# Editing a nanobody against an Smr domain-containing protein

The target is an Smr domain-containing protein from Bacillota.

Target sequence: MGGTGSVKEVNIKADMPTADAAIRRITYNLNNAKMLGTKVLKIIHGYGSSGTGGKIRIEARRYLGEQKRKGFIRDFIPGEDFSIFDAATRGAFQLCDDLRRDPDLDRHNNGITIVIF

Starting nanobody (both chains are numbered sequentially): QVQLVESGGGLVQAGGSLRLSCAASGRTSSILAMGWFRQAPGKEREFVAAIDSISGGTYYADSVKGRFTISRDNAKNTVYLQMNSLKPEDTAVYYCAAIARIPGDSRGLSSVYWGQGTQVTVSS

In silico complex, binder last:
């Protein structure tokens, strides 16, 4: 079972949404990913150079923290920590082997967050 | 780019200690993280320890926690792996690895660079 799913990708910052609208996009995509049996969802939220990506990033990660506490997701990995040196990253390889080939691995990209189901 | 040179390998008795070094050269200001892997004969290369060059955080594989310590000398662009309480199971070629930004890449892309390896043999 582990390691067979592909990494799904969603851009929640498209068209410069409010933070609330971006969070609703996350909710939809988490539910959709769970329904489809997705193991890993990559959220593209931006990192703040435009002014809207930074707020969306912060609120997205706060929201994901809540979902983790509820048990709706197993974990999430901030893109800046997504590397072979990150313990959660190596743990995620056991759940989704495609992460070893993900083009963002070891890129230190703070515009994304990796969600583990 | 980045070049890595390991040293410090050798033969040691079980229960002994050994210190590995990995000196980085070239575009060392682009290094984001450094770490150690090992490969025993007939086995796959495995993660041992890592140190984040930016945050300074250190981490270890469960099999070496409490026995191995990774450290870095920023002035020399060198990382060390202090290996204590060595066991025959630790026998392997130890490789240094570094993650470094690609020059001129505004998106923060990086590459992993490897050393040539140093043999550690733990006799019982």
């Amino acid at each position: 079972m582990g390691g067979t799913g592909s990494v799904k990708e969603v851009n929640i910052k498209a068209d410069m949404p409010t933070a609330d609208a971006a969070i609703r996009r996350i909710t939809y995509n988490l539910n959709n990913a769970k329904m489809l049996g997705t193991k890993v969802l990559k959220i593209i939220h931006g990192y703040g150079s435009s002014g809207t990506g930074g707020k969306i990033r912060i609120e997205a990660r706060r929201y994901l923290g809540e979902q983790k506490r509820k048990g709706f997701i197993r974990d999430f990995i901030p893109g800046e920590d997504f590397s072979i040196f990150d313990a959660a990253t190596r743990g995620a390889f056991q759940l989704c082997d495609d992460l070893r080939r993900d083009p963002d691995l070891d890129r230190h990209n703070n515009g994304i967050t990796i969600v583990i189901f | 780019q980045v070049q890595l040179v390991e040293s410090g390998g050798g033969l040691v008795q079980a229960g002994g200690s050994l210190r590995l070094s990995c000196a980085a050269s070239g575009r060392t200001s682009s290094i984001l993280a450094m770490g150690w892997f090992r490969q025993a004969p007939g086995k796959e290369r495995e993660f041992v320890a890592a140190i984040d060059s930016i945050s300074g955080g250190t981490y270890y594989a469960d099999s070496v926690k409490g026995r191995f310590t990774i450290s870095r000398d920023n002035a020399k662009n060198t990382v060390y792996l202090q290996m204590n309480s060595l066991k025959p199971e630790d026998t392997a070629v130890y490789y240094c690895a570094a993650i470094a930004r690609i020059p001129g890449d505004s998106r923060g892309l990086s590459s992993v660079y490897w050393g040539q390896g140093t043999q550690v043999t733990v006799s019982s």

Every structure and binding outcome described here is a computational prediction, not a measurement.

## Round 1

Q: In the binder's CDR1, glycine 35, which grazes target Phe85, changes to phenylalanine. Is a binding penalty predicted?

A: Yes, a penalty. The variant finds no reliable placement on the target, perhaps because the ring lacks room. The starting design remains the best so far.

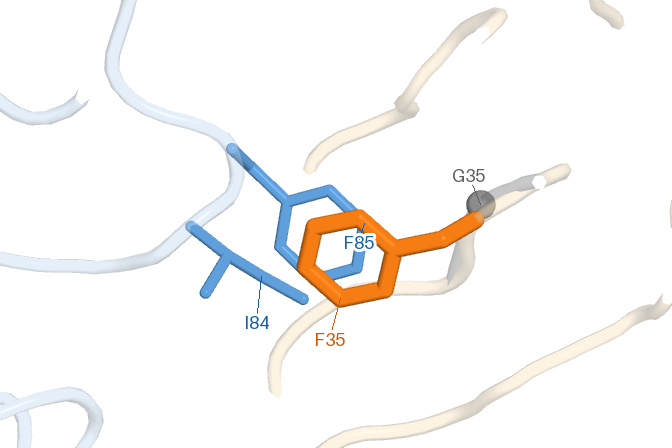
Glycine 35 to phenylalanine, overlaid on the earlier pose near target Ile84 and Phe85, with the old side chain gray, the new one orange and target residues blue. Dashes in these pictures mark polar contacts in a single prediction; the description keeps to bonds found in a majority of the models.

## Round 2

Q: Binder alanine 33, in CDR1, rests against target Phe85. How does changing it to arginine affect predicted binding?

A: It is greatly enhanced, and the edit is kept. Arg33 still packs against Phe85 and also hydrogen-bonds to its backbone. Elsewhere, binder Glu44 gains a salt bridge with target Arg100, binder Ser110 a backbone hydrogen bond to target Arg107, and binder Trp114 contact with target Ile84. The longer side chain may help seat the whole interface.

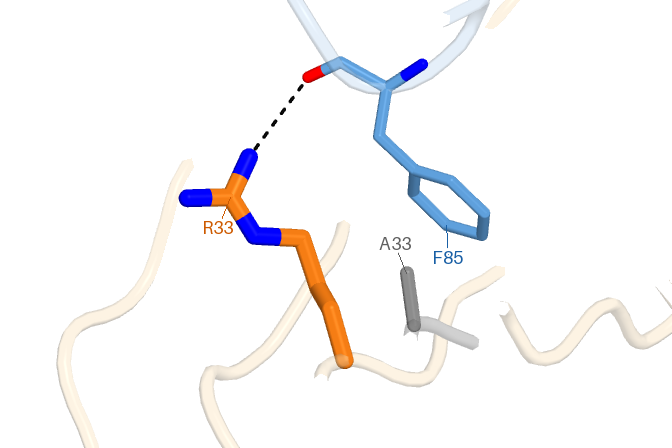
Alanine 33 to arginine, beside target Phe85.

## Round 3

Q: This variant changes binder methionine 34 to tryptophan, arginine 107 to methionine and valine 112 to glutamate. The first two skim target Phe85 and Tyr47 respectively, while Val112, in CDR3, packs against target Ile84 and Asp106. Should it bind better or worse than the best design so far?

A: Much worse, by prediction, with no dependable pose. Glutamate seems ill-suited between a hydrophobic residue and an acidic one, but any of the edits could be responsible.

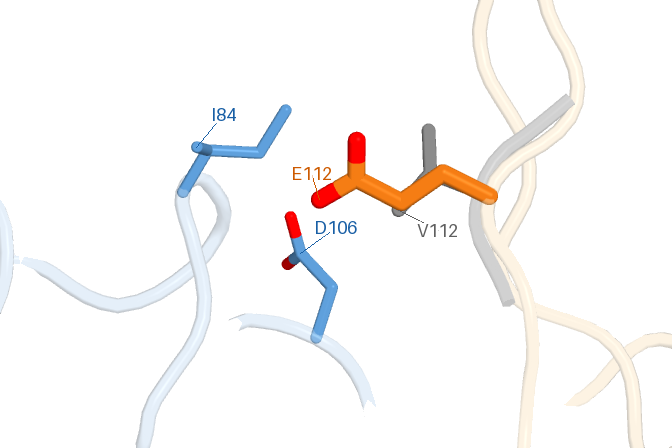
Valine 112 to glutamate, overlaid on the earlier pose near target Ile84 and Asp106.

## Round 4

Q: Binder methionine 34, in CDR1, only brushes target Phe85. Is there a predicted cost to making it glutamate?

A: None, and no bonus either, so methionine stays. Glu34 is equally marginal to the interface, which may explain the tolerance. Binder Arg107 gains packing against target Tyr47, while binder Glu44 loses its salt bridge.

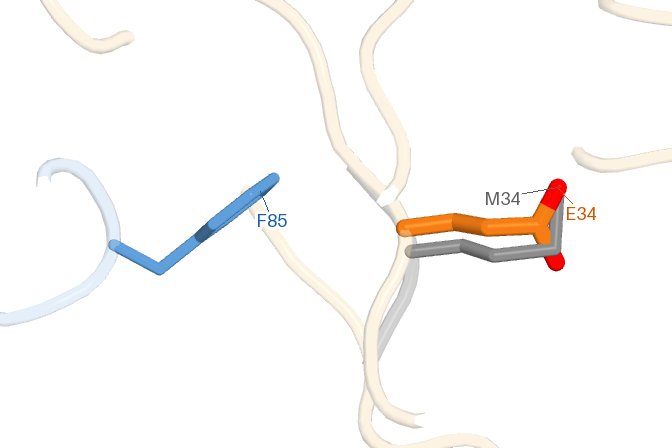
Methionine 34 to glutamate, near target Phe85.

## Round 5

Q: Binder arginine 101, in CDR3, has no lasting contact with the target. What does changing it to asparagine do to modelled binding?

A: It is essentially unaltered, and arginine stays. Asn101 also makes no consistent contact, so the position probably contributes little. Binder Arg107 again settles against target Tyr47.

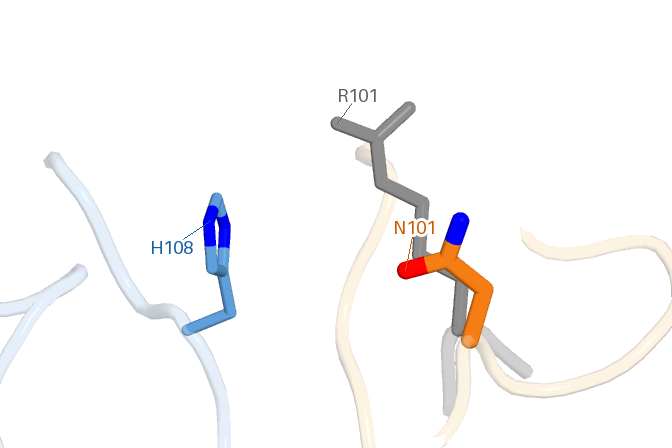
Arginine 101 to asparagine, shown with target His108.

## Round 6

Q: Binder leucine 32 changes to isoleucine, alanine 98 to aspartate and leucine 109 to phenylalanine. Leu32 grazes target His108, Ala98 grazes target Phe85, and Leu109 lies against target Arg107 and Asn109. Is this variant expected to bind better or worse?

A: Far worse; predicted binding drops and no convincing complex forms. A charge near Phe85 or extra bulk at 109 could be the cause, but the edits cannot be separated.

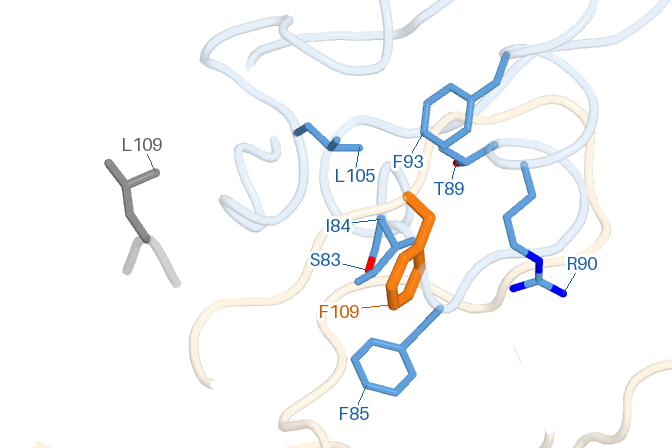
Leucine 109 to phenylalanine, overlaid on the earlier pose with target Ser83, Ile84, Phe85, Thr89, Arg90, Phe93 and Leu105.

## Round 7

Q: Binder arginine 33 changes to histidine, glycine 35 to tyrosine and leucine 109 to glutamate. Arg33 packs and hydrogen-bonds with target Phe85, Gly35 skims it, and Leu109 contacts target Arg107 and Asn109. Any predicted penalty?

A: Yes, a large one, and the binder has no reliable pose. Tyr35 may crowd the site, as suspected for phenylalanine, though losing Arg33 or Leu109 could matter as much.

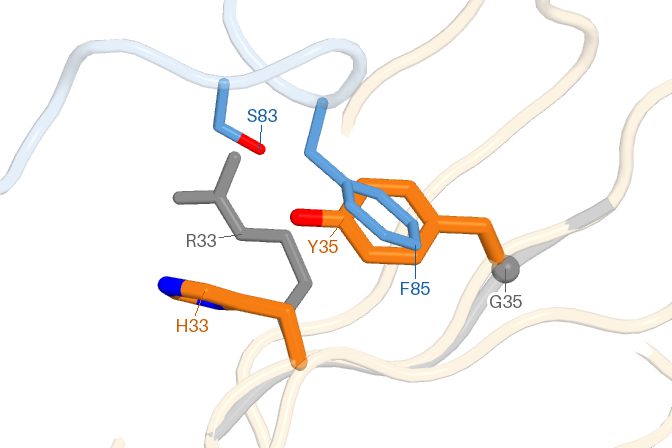
Arginine 33 to histidine and glycine 35 to tyrosine, overlaid on the earlier pose near target Ser83 and Phe85.

## Round 8

Q: Binder alanine 97, at the base of CDR3, lightly contacts target Phe85. What is the computed effect of changing it to phenylalanine?

A: Greatly reduced binding, with no trustworthy placement. A ring here may disturb the nanobody's own packing and the surface it offers Phe85.

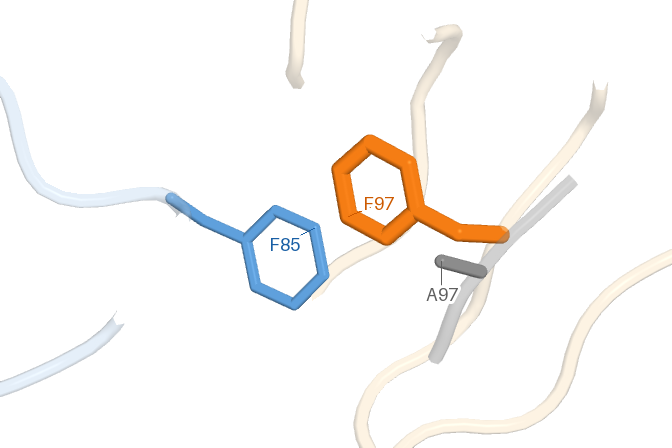
Alanine 97 to phenylalanine, near target Phe85.

## Round 9

Q: Binder glycine 108, in CDR3, brushes target Arg107 and His108. Is a variant with glutamine here predicted to bind better or worse?

A: Neither, it is about the same, so glycine stays. Gln108 makes no persistent target contact and probably points toward solvent.

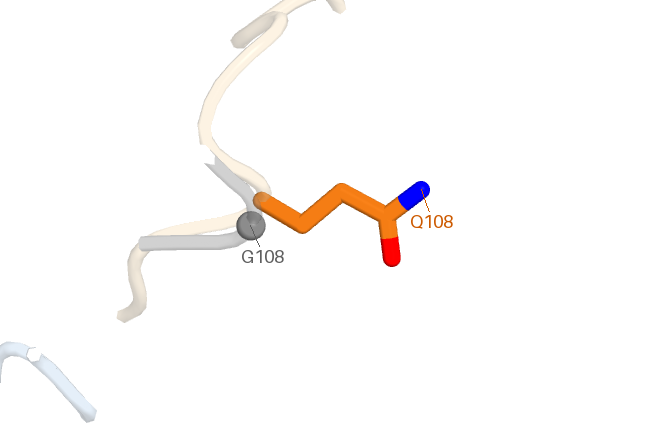
Glycine 108 to glutamine, with no target residue close enough to be drawn.

## Round 10

Q: Binder valine 112 packs against target Ile84 and Asp106. Does changing it to tyrosine carry a predicted penalty?

A: Yes, a heavy one. The variant does not dock convincingly, suggesting that this space cannot take a large aromatic side chain.

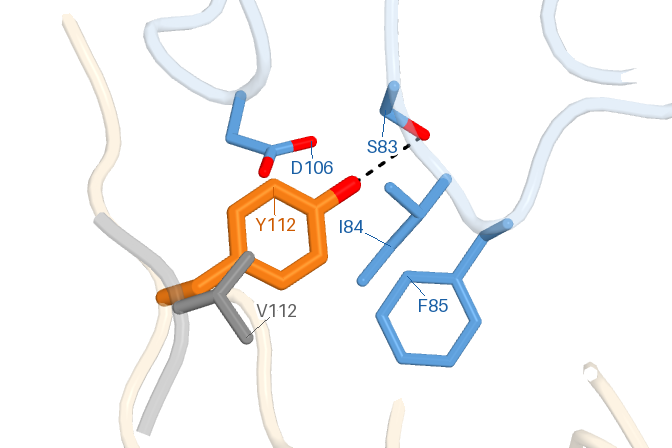
Valine 112 to tyrosine, with target Ser83, Ile84, Phe85 and Asp106.

## Round 11

Q: Binder serine 110, in CDR3, hydrogen-bonds to the backbone of target Asp106, Arg107 and His108, and its own backbone also bonds to that arginine. How does changing it to threonine affect predicted binding?

A: It is enhanced, and the edit is carried forward. Thr110 keeps these bonds, except the one from its side chain to the Arg107 backbone, and adds packing against His108. Threonine's extra methyl group probably supplies that contact while preserving the hydroxyl. Binder Arg107 now packs against target Tyr47, and binder Leu109 loses contact with target Arg107.

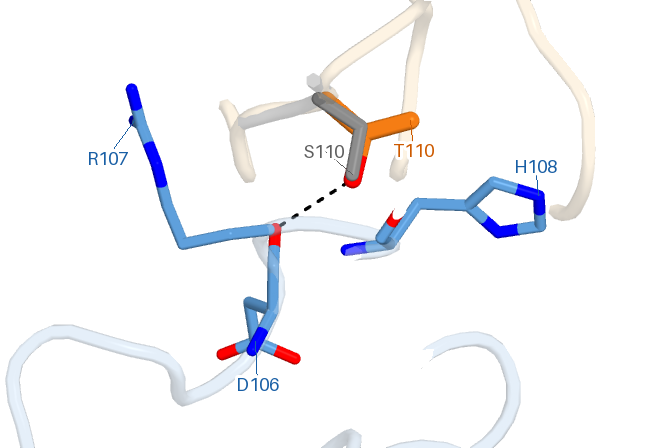
Serine 110 to threonine, beside target Asp106, Arg107 and His108.

## Round 12

Q: Binder isoleucine 99, in CDR3, sits against target Phe85 and Asp106. With valine instead, should binding be better or worse?

A: Much worse, according to the prediction. Val99 still meets Phe85 but no longer reaches Asp106, so the shorter side chain probably leaves a gap. Binder Leu109 and Ser111 gain packing and a hydrogen bond, respectively, with target Arg107, which does not compensate.

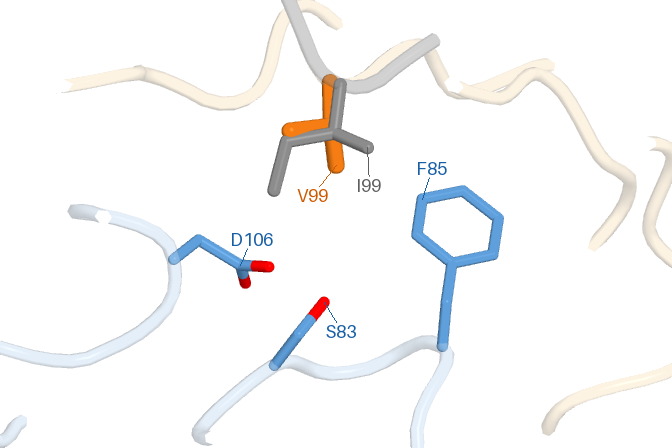
Isoleucine 99 to valine, with target Ser83, Phe85 and Asp106.

## Round 13

Q: Binder isoleucine 99 changes to valine, isoleucine 102 to glutamine and leucine 109 to tryptophan. Ile99 packs against target Phe85 and Asp106, Ile102 grazes target Arg107, and Leu109 rests on target Asn109. Is a penalty expected?

A: Yes, a large predicted penalty, with no settled pose. Val99 is costly alone and may account for much of it; the other edits' effects are unresolved.

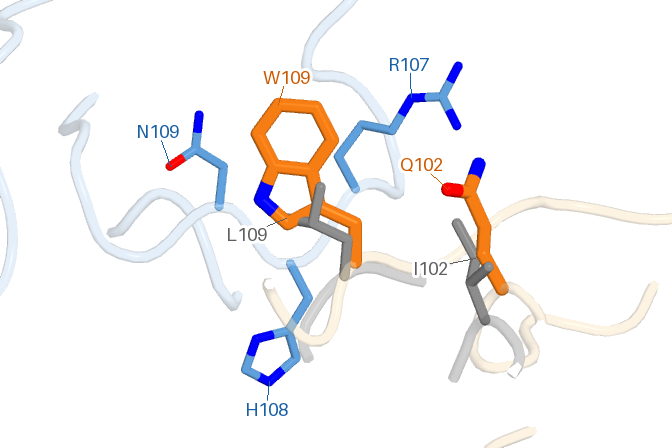
Leucine 109 to tryptophan and isoleucine 102 to glutamine, with target Arg107, His108 and Asn109.

## Round 14

Q: In CDR3, binder arginine 107 changes to glutamine, serine 111 to asparagine and valine 112 to leucine. The arginine packs against target Tyr47 and hydrogen-bonds to it and to target Asn109. Ser111 skims target Asp106 and Arg107, and Val112 contacts target Ile84 and Asp106. What happens to modelled binding?

A: It improves, and all three edits are kept. Gln107 still packs against Tyr47 and now hydrogen-bonds to target Asn109 and Asn110. Asn111 remains peripheral, and Leu112 keeps valine's partners. Glutamine's amide may suit the asparagine pair, and leucine may fill its space better, but no edit can be credited alone. Binder Arg33 loses its hydrogen bond to the Phe85 backbone, so that bond appears dispensable.

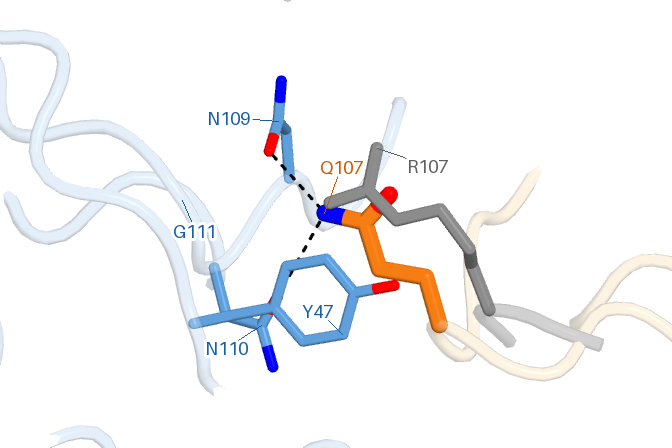
Arginine 107 to glutamine, with target Tyr47, Asn109, Asn110 and Gly111.

## Round 15

Q: Binder glycine 35 changes to asparagine, isoleucine 99 to leucine and glycine 108 to phenylalanine. Gly35 brushes target Phe85, Ile99 packs against target Phe85 and Asp106, and Gly108 brushes target His108. Is predicted binding better or worse than for the best design so far?

A: Far worse, and no credible complex emerges. Positions 35 and 99 both border Phe85, so altered shape there is a plausible cause, though Phe108 may contribute.

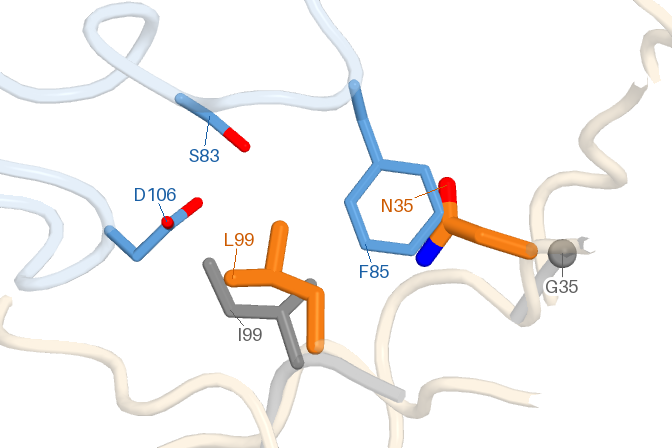
Isoleucine 99 to leucine and glycine 35 to asparagine, overlaid on the earlier pose near target Ser83, Phe85 and Asp106.

## Round 16

Q: Binder arginine 101 changes to leucine, glycine 108 to arginine and leucine 112 to alanine. The first two graze target His108, while Leu112 lies against target Ile84 and Asp106. Any computed binding penalty?

A: Yes, a severe one. Leu101 has no stable contact, Arg108 only skims His108, and Ala112 keeps Asp106 but loses Ile84. Since 101 and 108 each tolerate another edit, that lost hydrophobic contact is the likeliest cause, though it is not isolated.

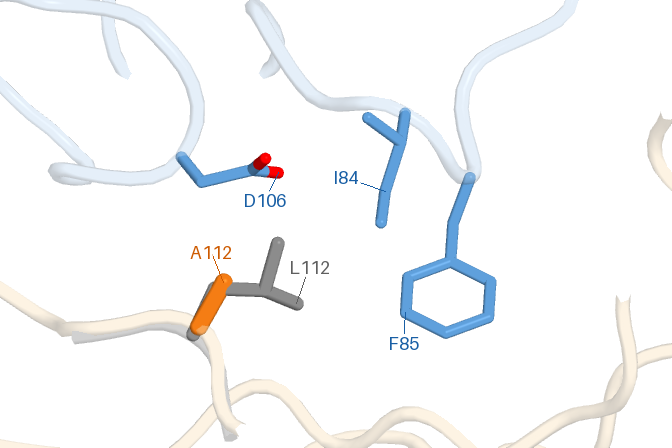
Leucine 112 to alanine, with target Ile84, Phe85 and Asp106.

## Round 17

Q: Binder alanine 98, near the start of CDR3, just reaches target Phe85. What does changing it to proline do to predicted binding?

A: It is sharply reduced, with no dependable pose. Proline lacks a backbone NH and may distort the strand that positions binder Ile99.

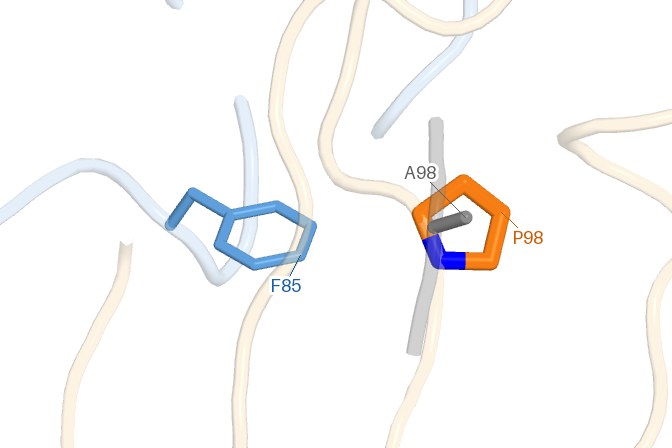
Alanine 98 to proline, overlaid on the earlier pose near target Phe85.

## What this target wants

The best design overall comes from round 14 and carries Arg33, Gln107, Thr110, Asn111 and Leu112. It has a confidently modelled interface and is predicted to bind far better than the starting nanobody.

Final sequence: QVQLVESGGGLVQAGGSLRLSCAASGRTSSILRMGWFRQAPGKEREFVAAIDSISGGTYYADSVKGRFTISRDNAKNTVYLQMNSLKPEDTAVYYCAAIARIPGDSQGLTNLYWGQGTQVTVSS

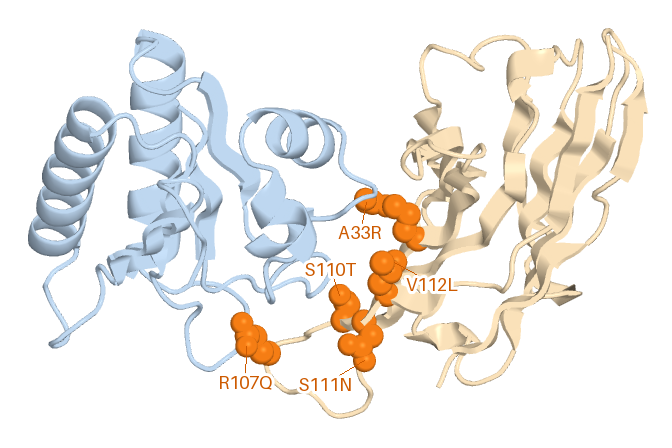
The final complex, with the target pale blue, the binder pale orange and side chains that differ from the start as orange spheres.

The predictions favor close packing around target Ile84 and Phe85. Binder Arg33, Phe37, Ala50 and Ile99 surround Phe85, while Phe37, Leu112 and Trp114 cover Ile84. Position 33 does much better with arginine than alanine, 99 favors isoleucine, which also reaches target Asp106, and 112 suits a medium aliphatic side chain such as leucine or valine.

Along the target loop from Asp106 to Asn110, the models favor hydrogen bonding combined with packing. Binder Thr110 bonds to the loop's backbone and rests on His108, while binder Gln107 links the target's two asparagines and lies against Tyr47. In the framework, binder Phe47 packs against target Arg90 and binder Glu44 pairs with target Arg100, though neither is edited here.

The predictions argue against aromatic rings at binder positions 35, 97 and 112, proline at 98 and valine at 99. Every variant replacing Leu109 also fares poorly, though always alongside other edits. Positions 34, 101 and 108 each accept a polar replacement without predicted gain. Light contact does not make a position free to change, however: Gly35, Ala97 and Ala98 hardly meet the target, yet the models favor leaving them as they are.